The target is a 102-residue stretch of Down syndrome cell adhesion molecule (Dscam), isoform AK, from Drosophila melanogaster. The site is mostly a face of beta strands with adjoining loops, approached here by a 63-residue helical minibinder.

Target sequence: GASGSVPPSIAPFSFGDDPVNTGENAGVQCMVQKGDVPITIKWTLNSRPIINGEEGITILKLSPKTSVLNIAAVEQDHRGVFKCIAENKAGSSFTTSELKVN

Starting binder: MTDEEAEKEIQRIFVELDRLLDKDDLYRAYDIFLQMVRAGKTPAELLRRAREILRRARRRAGV

Predicted complex (target, then binder):
């Protein structure tokens, strides 16, 4: 294989274009397609870092390259731009999706 | 077994699945798990499913 470090690249994800109603479920996954492990995967909502269990949000790392984010019951405070940030020694990348809430 | 222990074991299983499955099958496994998380499945339930997927993947690969 190629020597040298490969920075992360992330598959796009989307909560969808339509707003969700409060009380509904919303979930996405952040999948790193390229990049050398170890990779740190972090999430922000409206530029604020979030971790599993904060604000009714579940974040589960399924593998070194994949994190799942789920909100079992969406509330107004979940509205905004979710960003997944993946970083390794070679660099970082991110992708975003907006969660719209009625 | 604690939720954190189950989660770490799930991660170890997916590392092996990445080696055993082609990309389409791996994406399908991740989608199954996203849907299970959305359905409120516990880490223990997720781990049981991961172990089933791994057993099938190993049989298909002959290991």
């Amino acid at each position: 294989g190629a020597s040298g470090s490969v920075p992360p690249s992330i598959a796009p994800f989307s909560f969808g274009d339509d707003p969700v109603n409060t009380g509904e479920n919303a979930g996405v996954q952040c999948m790193v397609q390229k990049g050398d492990v170890p990779i740190t995967i972090k999430w922000t909502l409206n530029s604020r870092p979030i971790i599993n269990g904060e604000e009714g949000i579940t974040i589960l790392k399924l593998s070194p390259k994949t994190s799942v984010l789920n909100i079992a019951a969406v509330e107004q405070d979940h509205r905004g731009v979710f960003k997944c940030i993946a970083e390794n020694k070679a660099g970082s990348s991110f992708t975003t999706s907006e969660l719209k809430v009625n | 077994m604690t939720d954190e222990e189950a989660e770490k074991e799930i991660q170890r299983i997916f590392v092996e699945l990445d080696r055993l499955l082609d990309k389409d099958d791996l994406y399908r496994a991740y989608d199954i798990f996203l849907q299970m998380v959305r359905a409120g499945k516990t880490p223990a339930e997720l781990l049981r499913r991961a172990r089933e997927i791994l057993r099938r993947a190993r049989r298909r690969a002959g290991v």

Every structure and binding outcome here comes from computation, not experiment. Each candidate edits the binder, starting from the best design so far.

## Candidate 1: position 10

Against the starting design, isoleucine 10 to leucine likely wins on binding by a wide margin. Both side chains rest against the target's Leu62 from helix 1, so the contacts alone don't explain the gain. Leucine may fit better, and it generally suits helices better than beta-branched isoleucine. The edit is kept.

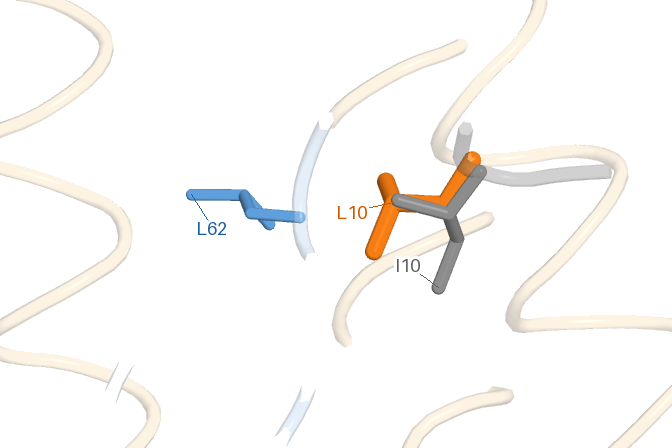
Isoleucine 10 to leucine beside the target's Leu62, with the old side chain gray, the new one orange and target residues blue. These views use one predicted model apiece and draw its polar contacts as dashes; the description keeps to bonds found in a majority of the models.

## Candidate 2: position 38

Introducing arginine 38 to lysine should leave binding about the same. In helix 2, lysine retains the backbone hydrogen bond to the target's Asn25 and the packing against Asn25 and Gly27. Arginine's side-chain hydrogen bond to Asn25 disappears, so it seems dispensable. Arg38 stays.

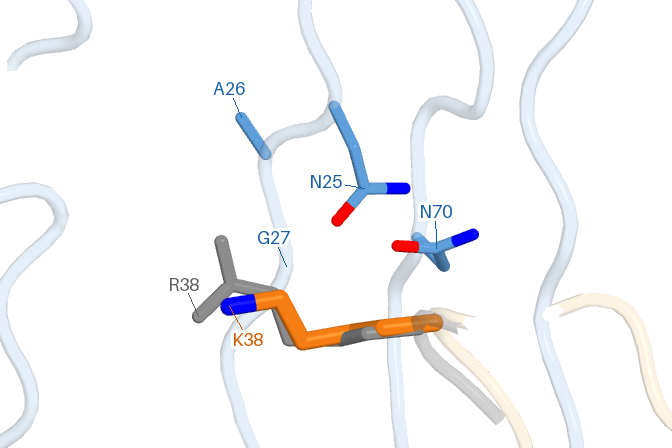
Arginine 38 to lysine, with the target's Asn25, Ala26, Gly27 and Asn70.

## Candidate 3: position 22

Honestly, aspartate 22 to serine looks like a wash in the prediction. Neither side chain makes lasting contact with the target from this loop, which probably explains the indifference. The edit is dropped.

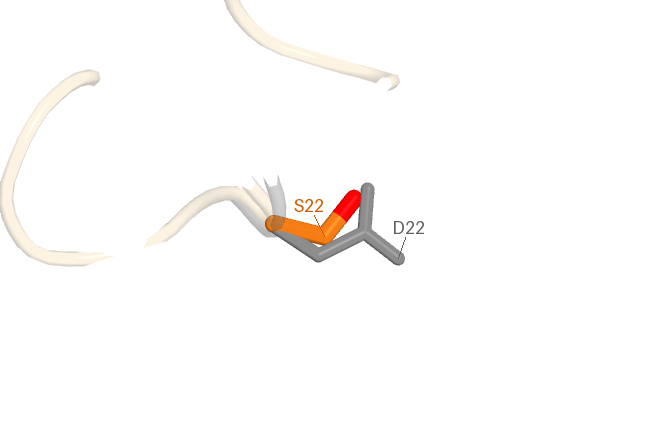
Aspartate 22 to serine, with no target residue near enough to show.

## Candidate 4: positions 30 and 38

With tyrosine 30 to methionine and arginine 38 to tyrosine, the binder is predicted to badly underperform the best design so far. In helix 2, Met30 still touches the target's Leu62 and Thr66, but loses Met31 and Ser63, including a hydrogen bond to Ser63 that it has no hydroxyl to make.

Tyr38 trades the side-chain hydrogen bond to the target's Asn25 for one to Gln29, and reaches Val68 and Asn70. Elsewhere, the binder's Gln11 loses its hydrogen bond to the target's Lys61 backbone, and the binder's Leu34 leaves the target's Val28. Neither edit can be blamed alone, and both are discarded.

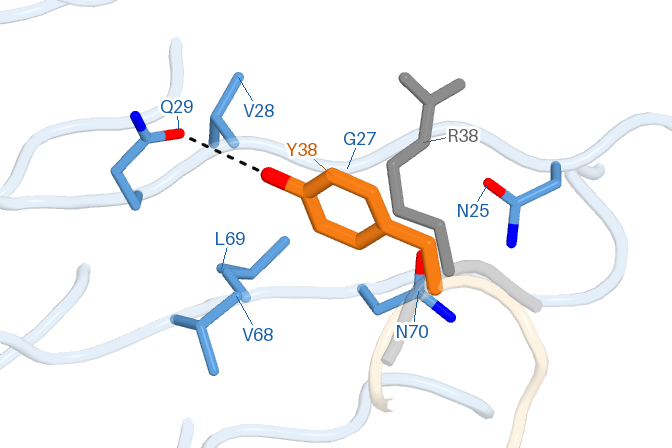
Arginine 38 to tyrosine, with target residues including Asn25, Gln29, Val68 and Asn70.

## Candidate 5: position 38

When arginine 38 to glycine is modeled, the complex is strongly destabilized. The backbone hydrogen bond to the target's Asn25 survives, but the side-chain bond and the packing against Asn25 and Gly27 vanish. Since lysine is tolerated, lost packing or charge seems the likelier cause, perhaps along with glycine's tendency to loosen helices. Arg38 stays.

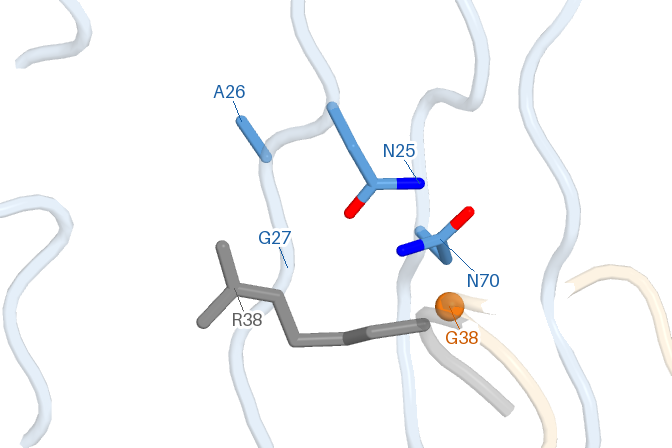
Arginine 38 to glycine, with the target's Asn25, Ala26, Gly27 and Asn70.

## Candidate 6: positions 10 and 46

Bottom line on leucine 10 to isoleucine plus leucine 46 to isoleucine: much poorer predicted binding. Leu10 lies against the target's Leu62, while Leu46 in helix 3 only grazes the target's Leu60. The variant yields no reliable placement to inspect. Undoing the first candidate's gain plausibly contributes, but this pair can't separate the effects. Both leucines remain.

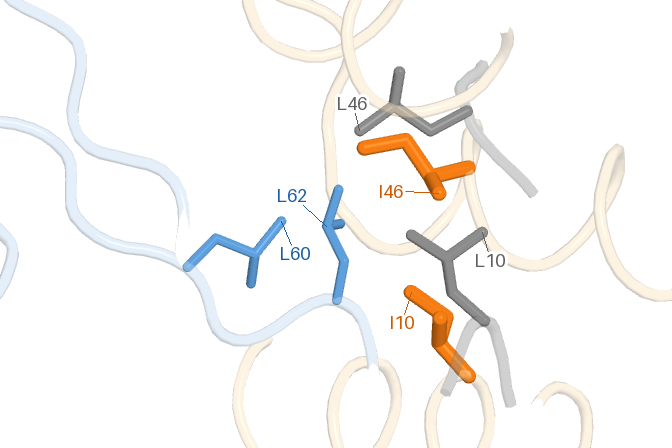
Leucine 10 to isoleucine and leucine 46 to isoleucine, with the target's Leu60 and Leu62.

## Candidate 7: positions 14 and 38

Against the best design so far, phenylalanine 14 to tyrosine with arginine 38 to histidine likely loses heavily on binding. Phe14 in helix 1 covers the target's Leu62 and Ser63, and Arg38 engages Asn25 and Gly27. The variant's position on the target is uncertain. An added hydroxyl might crowd the interface, or the shorter, mostly neutral histidine might replace arginine poorly. Neither edit is kept.

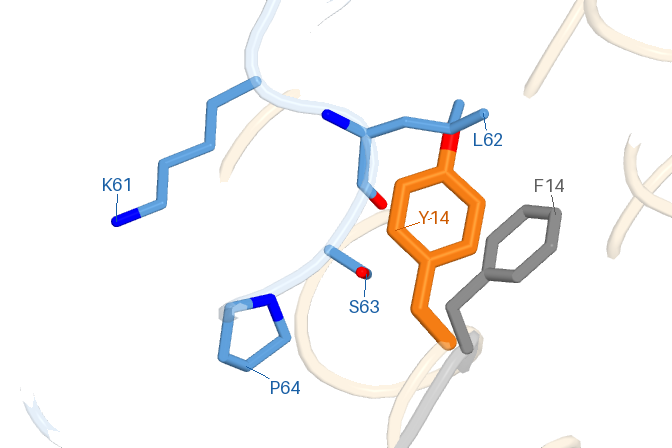
Phenylalanine 14 to tyrosine, overlaid on the earlier design's pose, with the target's Lys61, Leu62, Ser63 and Pro64.

## Candidate 8: position 34

Introducing leucine 34 to phenylalanine is expected to raise binding. From helix 2, leucine touches the target's Val28 and Gln29, and the ring adds Gly27 and Val68. Glycine leaves open space on a strand, which a broad, flat side chain plausibly fills.

Other contacts shift: the binder's Arg38 moves from the target's Gly27 to Asn70, which the binder's Val37 releases. The binder's Gln11 also loses its hydrogen bond to the target's Lys61. Phe34 is carried forward.

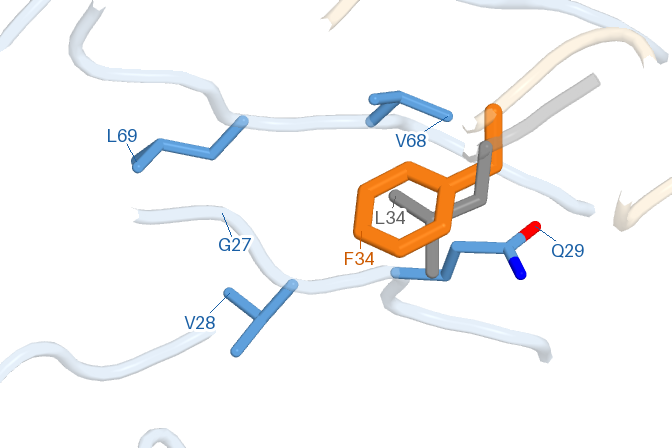
Leucine 34 to phenylalanine, with the target's Gly27, Val28, Gln29, Val68 and Leu69.

## Candidate 9: position 38

Retried with Phe34 in place, arginine 38 to lysine looks like another predicted tie. Lysine lies against the target's Asn25 and Asn70 as arginine does, giving up only the side-chain hydrogen bond. Length and positive charge seem to be enough. Arg38 stays.

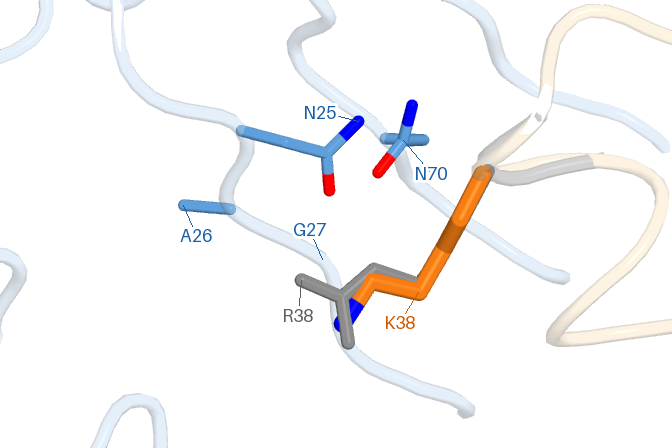
Arginine 38 to lysine in the Phe34 design, with the target's Asn25, Ala26, Gly27 and Asn70.

## Candidate 10: position 10

With leucine 10 to arginine, the binder is predicted to fall far short of the best design so far. Leu10 now only brushes the target's Leu62, whereas arginine presses against it and hydrogen bonds to the Lys61 and Leu62 backbone.

However, the binder's Glu7 loses a hydrogen bond to the target's Lys61, and its Gln11 and Tyr30 pull away from the target's Ser63 and Leu62, respectively. A long, charged side chain probably disrupts this greasy patch more than its new bonds repay. Leu10 stays.

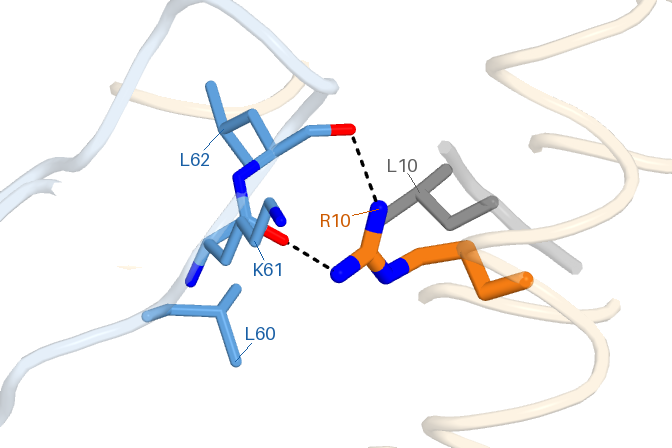
Leucine 10 to arginine, with the target's Leu60, Lys61 and Leu62.

## Candidate 11: positions 6 and 7

When alanine 6 to arginine and glutamate 7 to methionine are modeled together in helix 1, the complex is stabilized. Position 6 has no persistent target contact either way. Met7 keeps glutamate's contact with the target's Leu60 but gives up Lys61, hydrogen bond included.

The binder's Gln11 regains its bond to that Lys61 backbone, and its Val37 reaches the target's Leu60. Nonpolar methionine may suit a leucine neighbor better, though neither edit is tested alone. Both are kept.

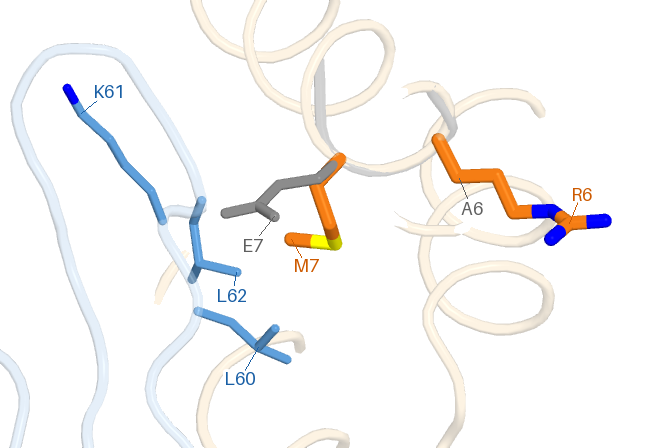
Glutamate 7 to methionine and alanine 6 to arginine, with the target's Leu60, Lys61 and Leu62.

## Candidate 12: position 31

Bottom line on aspartate 31 to threonine: predicted binding is essentially unaffected. This helix 2 position holds no stable target contact before or after, so its charge apparently matters little. The binder keeps Asp31.

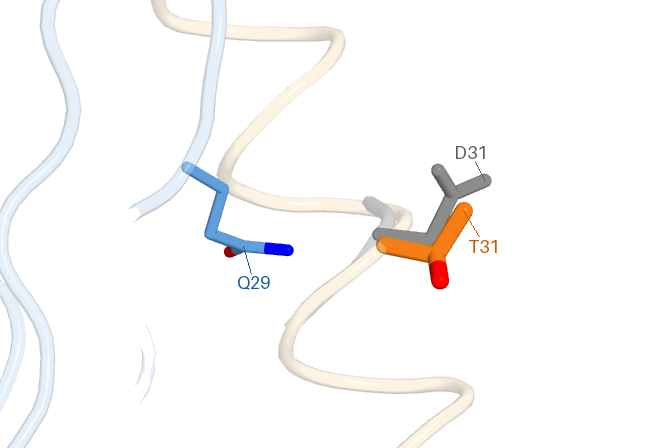
Aspartate 31 to threonine, with the target's Gln29.

## Candidate 13: position 46

Against the best design so far, leucine 46 to isoleucine alone likely loses on binding. Both side chains just skim the target's Leu60. The binder's Phe14 gains the target's Leu62, but its Gln11 loses that residue and the Lys61 hydrogen bond. The effect looks indirect, perhaps through altered packing between helices. Leu46 stays.

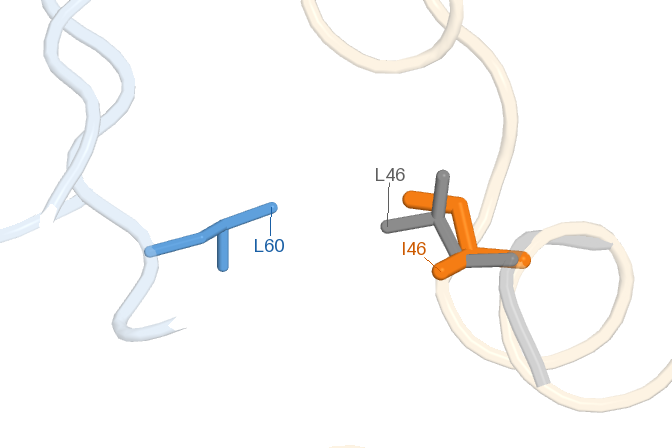
Leucine 46 to isoleucine, with the target's Leu60.

## Candidate 14: position 38

Introducing arginine 38 to aspartate is expected to lower binding sharply. Arginine spans the target's Asn25 and Asn70, while the variant has no trustworthy bound arrangement. Aspartate is both short and negative, so lost reach, reversed charge or both could be responsible. The edit is dropped.

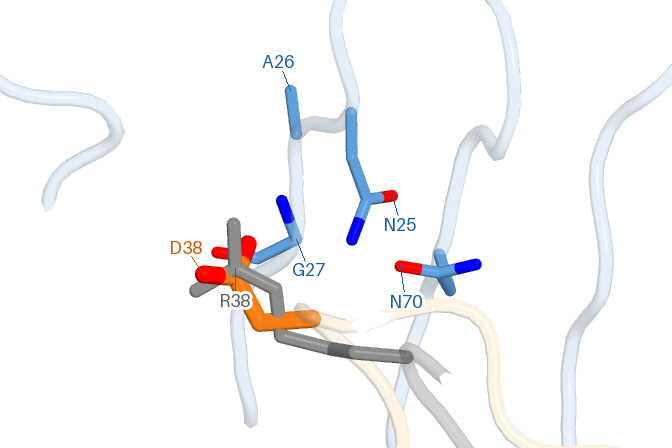
Arginine 38 to aspartate, with the target's Asn25, Ala26, Gly27 and Asn70.

## Candidate 15: position 27

Honestly, tyrosine 27 to leucine looks like a wash in the model. The helix 2 tyrosine leans on the target's Met31, which leucine hardly reaches. That contact seems to contribute little. Tyr27 stays.

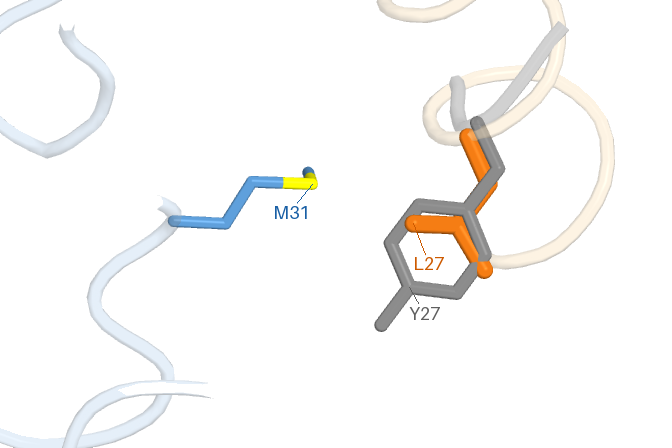
Tyrosine 27 to leucine, with the target's Met31.

## Candidate 16: position 34

With phenylalanine 34 to methionine, the binder is predicted to underperform the best design so far. Methionine reaches the same target residues, Gly27, Val28, Gln29 and Val68, but the binder's Phe33 loses the target's Leu62. A rigid ring may fill this space and brace its neighbor better than a flexible chain. Phe34 stays.

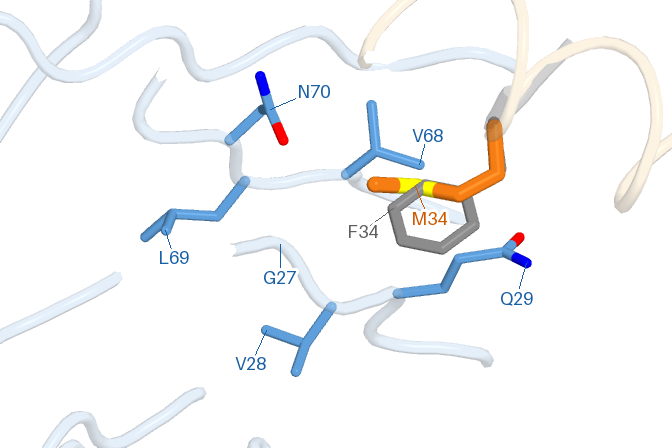
Phenylalanine 34 to methionine, with target residues including Gly27, Val28, Gln29 and Val68.

## Candidate 17: position 33

When phenylalanine 33 to tyrosine is modeled, the complex is severely destabilized. Phe33 in helix 2 sits against the target's Leu62, and the variant cannot be placed with confidence. The only addition is a hydroxyl, which may clash or be buried without a partner. Phe33 stays.

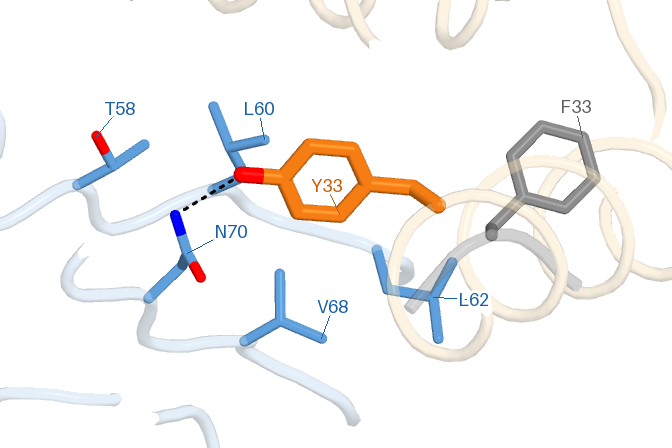
Phenylalanine 33 to tyrosine, with the target's Thr58, Leu60, Leu62, Val68 and Asn70.

## What the predictions favor

The best design overall is candidate 11, carrying Arg6, Met7, Leu10 and Phe34. Its interface is confidently modeled, and its predicted binding is far better than the starting design's.

Final binder: MTDEERMKELQRIFVELDRLLDKDDLYRAYDIFFQMVRAGKTPAELLRRAREILRRARRRAGV

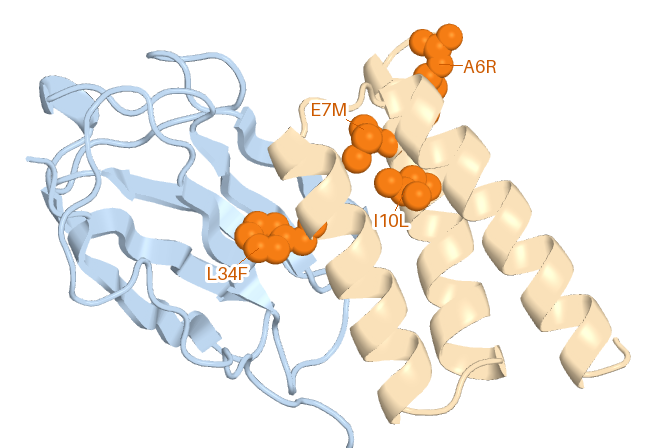
The whole final complex, with the target pale blue, the binder pale orange and side chains changed from the start as orange spheres.

The predictions favor nonpolar cover for the target's Leu60, Leu62 and Val68. That means leucine at binder position 10, phenylalanine at 33 and a ring at 34 that extends over the target's Gly27. The binder's Met7 and Val37 cover the target's Leu60, though Met7 is supported only alongside Arg6.

Around that patch, the binder's Gln11 hydrogen bonds to the target's Lys61 backbone, and its Tyr30 to the target's Ser63, which its Phe14 also touches. None of these is edited alone, so their individual worth is uncertain. Binder position 38 favors a long, positive side chain, arginine or lysine, against the target's Asn25 and Asn70.

The predictions argue against isoleucine at binder positions 10 and 46, arginine at 10, tyrosine at 33, and glycine or aspartate at 38. Positions 22, 27 and 31 tolerate the substitutions tried.